The target was the SH2 domain of human Crk-like protein.

Target sequence: WYMGPVSRQEAQTRLQGQRHGMFLVRDSSTCPGDYVLSVSENSRVSHYIINSLPNRRFKIGDQEFDHLPALLEFYKIHYLDTTTLIEPA

Starting nanobody (VHH), numbered sequentially along the chain: QVQLQESGGGLVQAGGSLRLSCAASERIDSLYAMGWYRQAPGKEREFVATISRDGSTKYADSVKGRFTISRDNAKNTVYLQMNSLKPEDTAVYYCAAAELIGLRFYEYWGQGTQVTVSS

All structures and outcomes here came from a model's predictions of the interface, and none was measured at the bench.

The first mutant carried R104H in CDR3. The arginine had formed salt bridges with target E41 and D81 and hydrogen bonds with target S46 and T82, but lay near the target's positively charged R44. With R104H, the binder was predicted to grip the target slightly better, and this mutant became the parent sequence. The histidine packed against target Y48 and D81 and hydrogen-bonded to D81. Ring packing and relief from charge repulsion may have just outweighed the lost salt bridges.

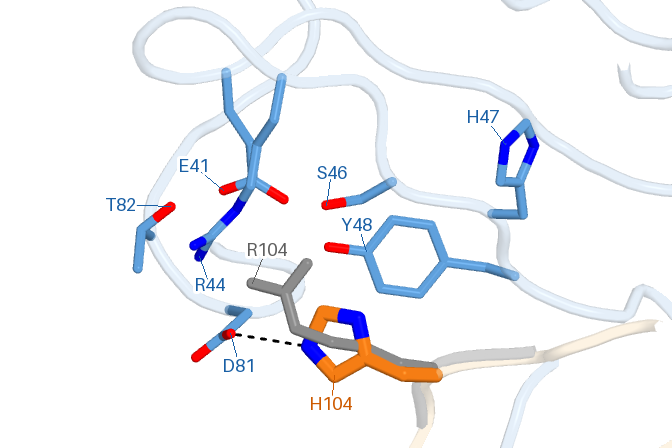
R104H is shown with the old side chain in gray, the new one in orange and target residues, including E41, R44, Y48 and D81, in blue. Each close-up shows one of several predicted models, with close polar atoms joined by dashes; a bond that most other predictions lack is treated as absent in the text.

E107T replaced a CDR3 glutamate that had rested against target R8 and T30, hydrogen-bonded to the side chain and backbone of T30, and formed a salt bridge with target R26. Applied to the parent sequence, it disfavored predicted binding and was dropped. The threonine hydrogen-bonded to target R8 and still touched T30, but a short, neutral side chain probably suited this arginine-bearing patch less well.

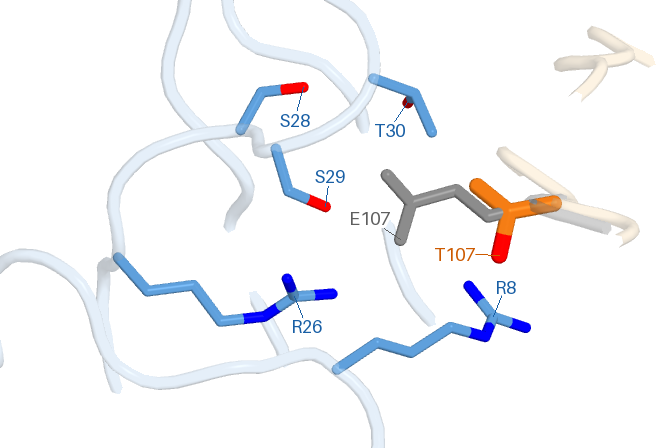
E107T is shown beside target R8, R26 and T30.

H104F exchanged the CDR3 histidine, which had contacted target Y48 and hydrogen-bonded to D81, for a nonpolar ring. The binder bearing H104F performed like the parent sequence in the model, and histidine was retained. The phenylalanine lay against target S46, Y48 and D81 without a hydrogen bond, suggesting that ring packing supplied much of this position's value.

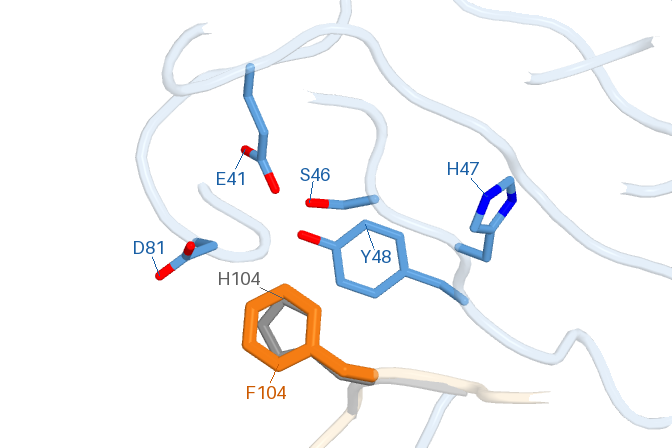
H104F is shown with target S46, Y48 and D81.

L103V shortened the neighboring CDR3 leucine, which had leaned on Y48 in a target strand. With L103V, the modelled grip was worse, so leucine stayed. The valine still touched target Y48, and binder E107 gained a salt bridge with target R8. These contacts did not explain the decline, though a shorter, beta-branched side chain may have fitted the tyrosine less closely.

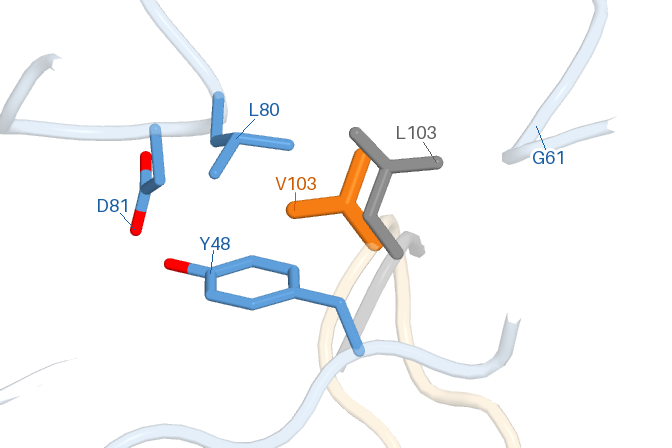
L103V is shown near target Y48, G61 and L80.

The next mutant combined L103Y and H104F in CDR3, where both old residues had touched target Y48 and the histidine had bonded to target D81. Applied to the parent sequence, the pair strongly disfavored predicted binding and was discarded. The model could not place this binder reliably. Since H104F alone had been neutral, the likely cause was the bulky tyrosine, by itself or crowded against the new phenylalanine.

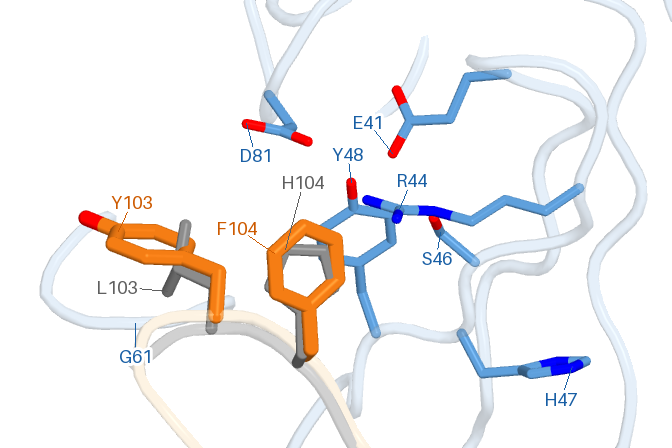
L103Y and H104F are shown with target S46, H47, Y48 and D81.

T50L altered a CDR2 threonine that had only grazed T30 and P32 in a target loop. The binder bearing T50L was predicted to outperform the parent sequence and took its place. The leucine made similarly light contact, now including target C31, while binder framework residue Y37 lost its packing and hydrogen bond with target S29. The contacts offered no clear explanation, but a larger nonpolar side chain may have covered the loop's cysteine and proline better.

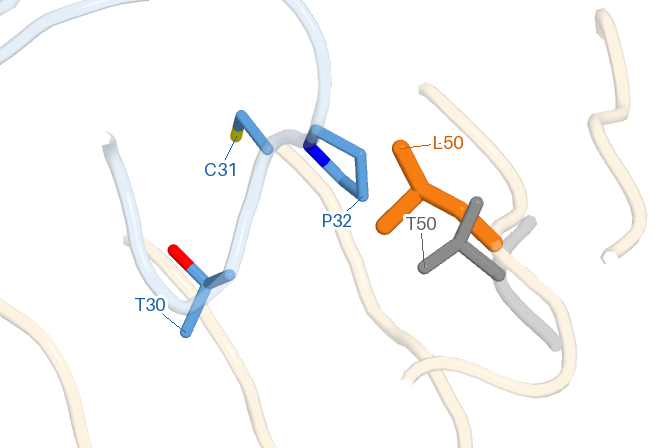
T50L is shown beside target T30, C31 and P32.

K58E reversed the charge of a CDR2 lysine that had hydrogen-bonded to the backbone of target P32. With K58E, the binder was expected to hold the target less well, and the lysine was kept. The glutamate only brushed target P32 and could not donate the same hydrogen bond. Its negative charge may have been unwelcome near the backbone carbonyls of a loop that also carried target D34.

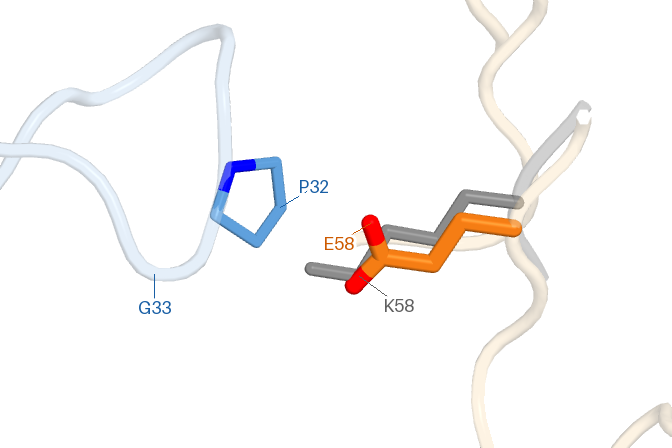
K58E is shown with target P32 and G33.

F105Q replaced a CDR3 phenylalanine that had nestled against V36, Y48 and I49 in the target's strands, while its backbone hydrogen-bonded to target R8 and the backbone of target H47. In the prediction, this substitution heavily disfavored binding, and it was not kept. No dependable binding arrangement emerged. A polar glutamine probably could not replace the ring's hydrophobic packing, which may also have held the backbone in position to pair with the target strand.

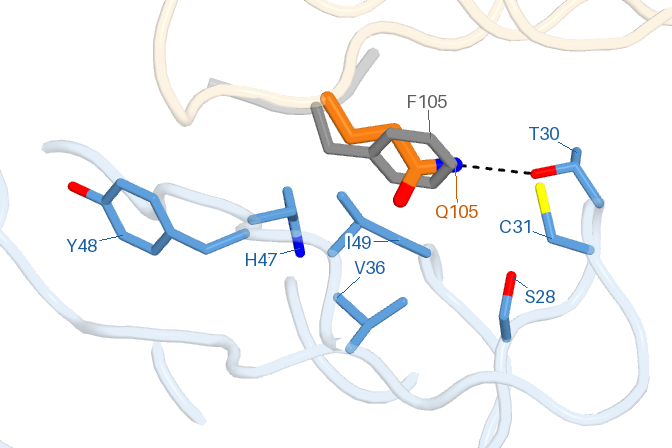
F105Q is shown among target V36, H47, Y48 and I49.

L103G removed the CDR3 leucine side chain, which in this parent sequence had reached both Y48 and I60 of the target. The binder bearing L103G underperformed the parent sequence in the model and was set aside. The glycine hardly met target H47 and Y48. Elsewhere, binder Y37 and H104 gained hydrogen bonds to the target's S29 backbone and Y48, respectively, and binder E107 gained a salt bridge with target R26. These apparently did not make up for the missing hydrophobic bulk.

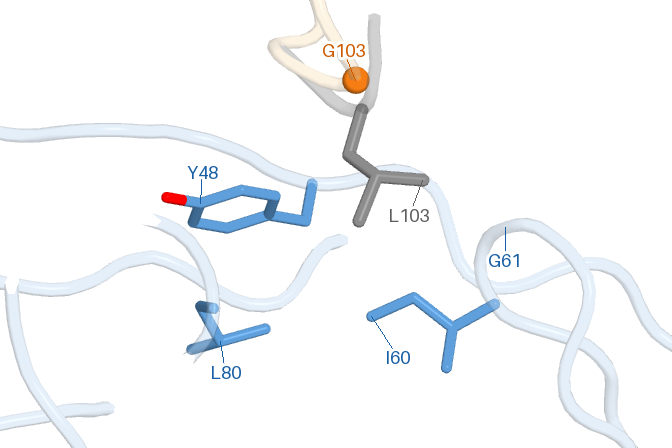
L103G is shown near target Y48, I60 and L80.

Y32F took the hydroxyl off a CDR1 tyrosine that had packed against target C31 and hydrogen-bonded to target N51. With Y32F, the computed grip weakened, so tyrosine remained. The phenylalanine kept the packing but lost the hydrogen bond. Binder L103 also lost contact with target I60, while binder Y37 gained a bond to the target's S29 backbone. The hydroxyl's link to target N51 seemed the simplest reason for the preference.

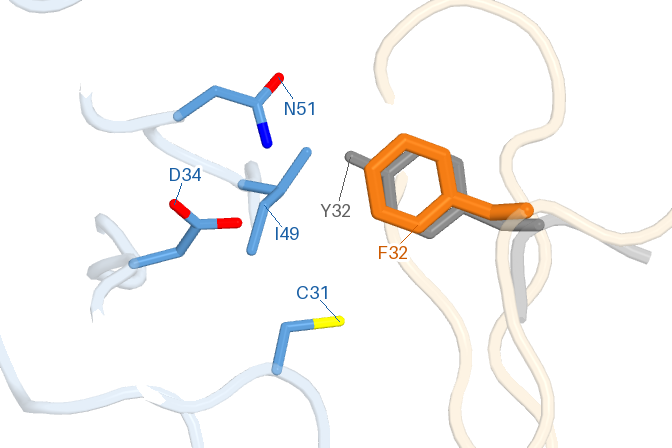
Y32F is shown with target C31, D34 and N51.

A33R in CDR1 and A98P in CDR3 were introduced together. Binder A33 had made no lasting contact with the target, and A98 had only skimmed target T30. Applied to the parent sequence, the pair greatly favored predicted binding, and both substitutions were carried forward. The arginine formed a salt bridge with target D34 and lay against C31, while the proline packed against target T30 and C31. Binder K58 added packing with target P32, although binder Y32 and L103 lost their contacts with target C31 and I60, respectively. Fuller coverage of the target loop and a complementary charge plausibly produced the gain, but this mutant could not apportion the credit.

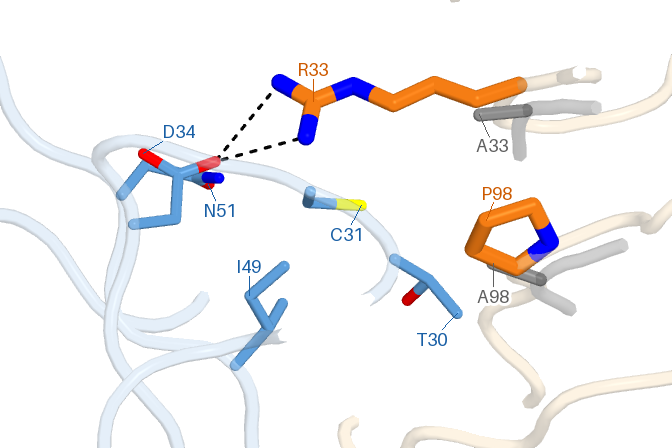
A33R and A98P are shown beside target T30, C31 and D34.

H104L and E107W changed CDR3 together. The histidine had engaged target Y48 and D81, and the glutamate had formed a salt bridge with target R8 and a hydrogen bond with T30. The binder bearing both was predicted to fall far short of the parent sequence and was dropped. Its placement was too uncertain to assign contacts. Loss of the ring at 104, loss of the charge at 107 or the bulk of tryptophan could each have contributed.

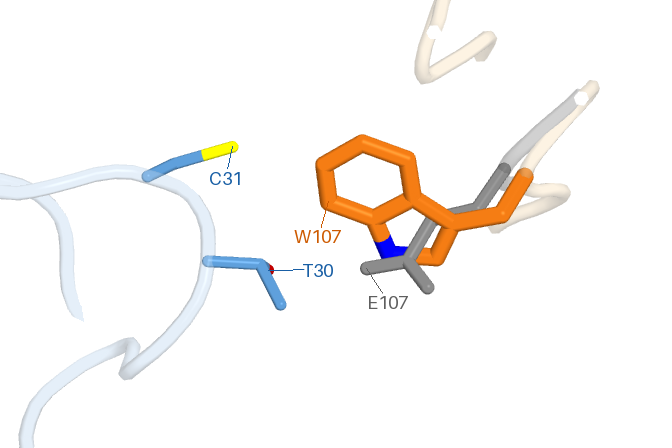
E107W is shown near target T30 and C31, with the old binder laid onto the new pose.

H104N put a small amide in place of the CDR3 ring that had rested on target Y48 and bonded to D81. With H104N, the binder gripped the target worse in the model, and the parent sequence stood. The asparagine made only glancing contact with target S46, H47, Y48 and D81, although binder F105 gained packing with target C31. Taken with the tolerated phenylalanine, this suggested that a ring served position 104 better than polarity alone.

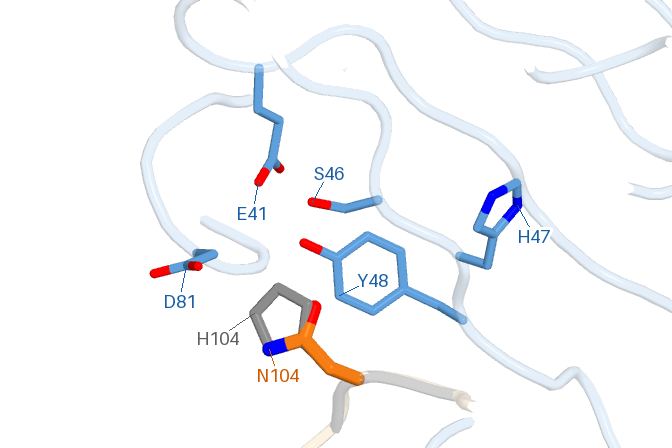
H104N is shown with target S46, H47, Y48 and D81.

R33T was paired with E107W, replacing the CDR1 arginine and CDR3 glutamate that had formed salt bridges with target D34 and R8, respectively. Together they sharply disfavored computed binding, and neither was kept. The model settled on no trustworthy arrangement of the complex. Removing both charge pairs was a plausible cause. E107W had now appeared in two severe declines, but never alone, so its own share was unresolved.

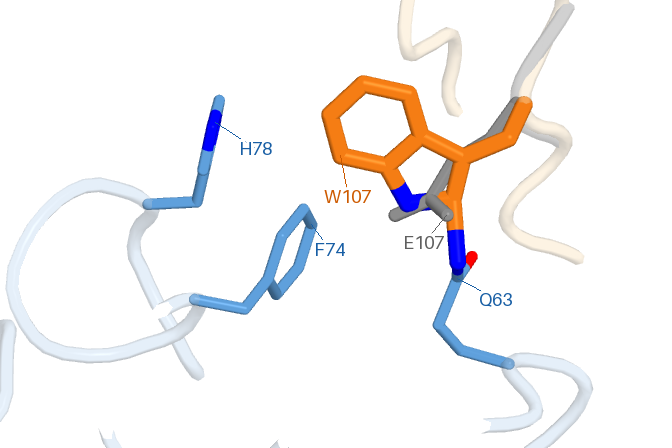
E107W is shown near target Q63, F74 and H78, with the old binder overlaid on the new pose.

K58M removed the charge from the CDR2 lysine, which had packed against target P32 and bonded to its backbone. The binder bearing K58M was predicted to perform like the parent sequence and was not adopted. The methionine kept the packing without the hydrogen bond, and binder L103 and F105 picked up contacts with target I60 and C31, respectively. The bond therefore looked dispensable, which pointed to negative charge as the earlier problem with K58E.

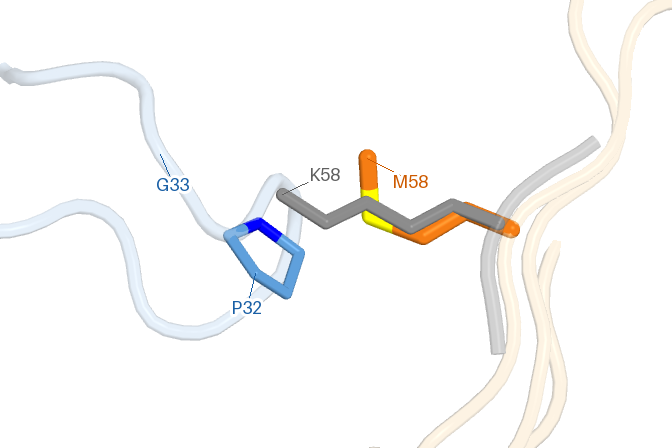
K58M is shown beside target P32 and G33.

K58T placed a much shorter residue at the same CDR2 site, from which lysine had reached target P32. With K58T, the expected grip was about the same, and lysine again stayed. The threonine had no persistent target contact, while binder L103 regained target I60. In this parent sequence, at least, position 58 seemed to contribute little directly.

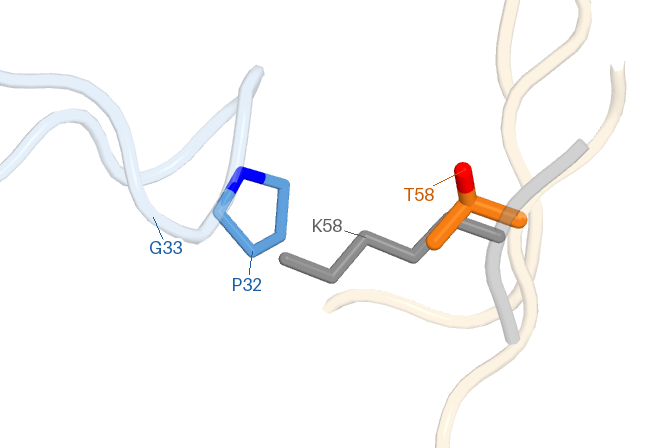
K58T is shown near target P32 and G33.

P98F replaced the CDR3 proline that had sat against target T30 and C31. Applied to the parent sequence, it was roughly neutral for predicted binding, so proline was retained. The phenylalanine packed against target T30 alone. Binder R33, L100 and F105 lost packing with target C31, I49 and H47, respectively, while binder L103 gained target I60. Proline's particular rigidity thus appeared unnecessary, and nonpolar contact with target T30 may have sufficed.

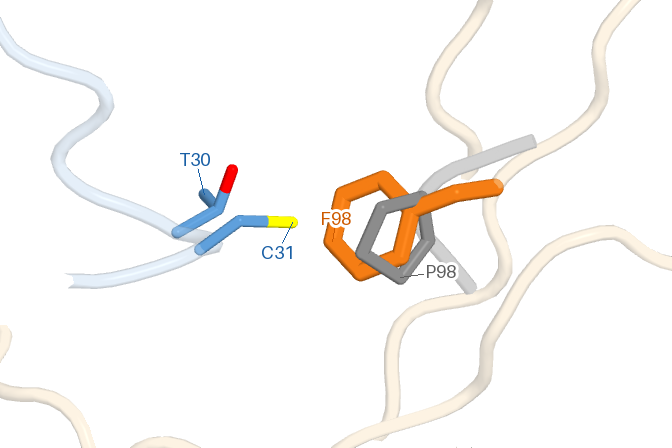
P98F is shown with target T30 and C31.

R33N in CDR1 was combined with H104N in CDR3. The arginine had touched target C31 and paired with D34, and the histidine had engaged target Y48 and D81. The binder bearing both underperformed the parent sequence by a wide margin in the model and was discarded. Binder N33 hydrogen-bonded to the target's T30 backbone, and binder N104 only grazed target S46, H47 and Y48. Binder Y32 lost its bond to target N51, binder Y37 shifted from target T30 to S29, and binder L50 and L103 gained packing with target P32 and I60, respectively. Because H104N alone had cost less, R33N probably added to the damage, plausibly by giving up the salt bridge.

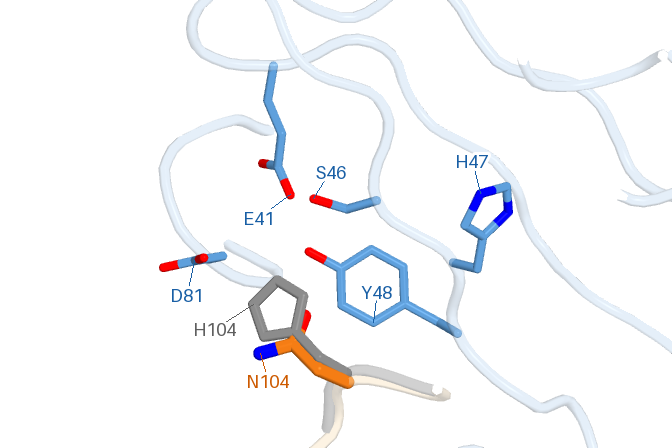
H104N is shown among target E41, S46, Y48 and D81.

The best design overall carried A33R, T50L, A98P and R104H. It was predicted to bind far better than the starting nanobody, and its interface was modelled with confidence.

Final sequence: QVQLQESGGGLVQAGGSLRLSCAASERIDSLYRMGWYRQAPGKEREFVALISRDGSTKYADSVKGRFTISRDNAKNTVYLQMNSLKPEDTAVYYCAAPELIGLHFYEYWGQGTQVTVSS

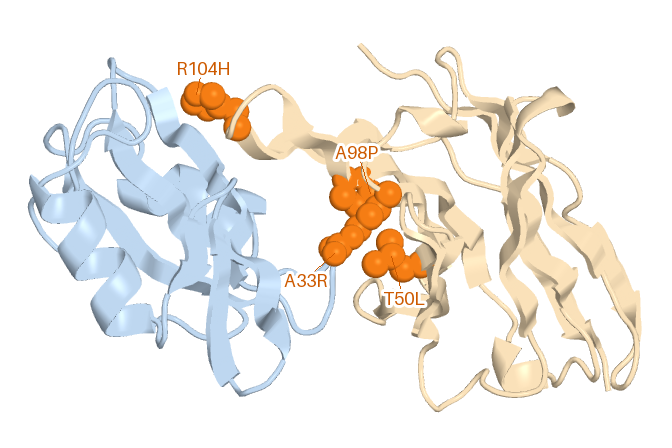
The whole final complex is shown with the target in pale blue, the binder in pale orange and the side chains that differ from the start as orange spheres.

The predictions favored a binder that covered both the target strand around H47, Y48 and I49 and the target loop from T30 to D34. Along the strand, they preferred a hydrophobic ring at binder position 105, with its backbone paired to target H47, leucine at 103, and a ring such as histidine or phenylalanine at 104. Around the loop, they preferred leucine over threonine at binder position 50, and arginine at 33, facing target D34, together with a nonpolar proline or phenylalanine at 98. They also favored tyrosine at binder position 32, whose hydroxyl reached target N51, and glutamate at 107, beside target R8 and T30.

Binder position 58 accepted lysine, methionine or threonine, but fared worse with glutamate. The predictions also argued against shrinking 103, putting a small amide at 104, removing the hydroxyl at 32 or trading the acid at 107 for threonine. The largest predicted losses came with glutamine at 105, tyrosine at 103 beside phenylalanine at 104, and paired substitutions among binder R33, H104 and E107.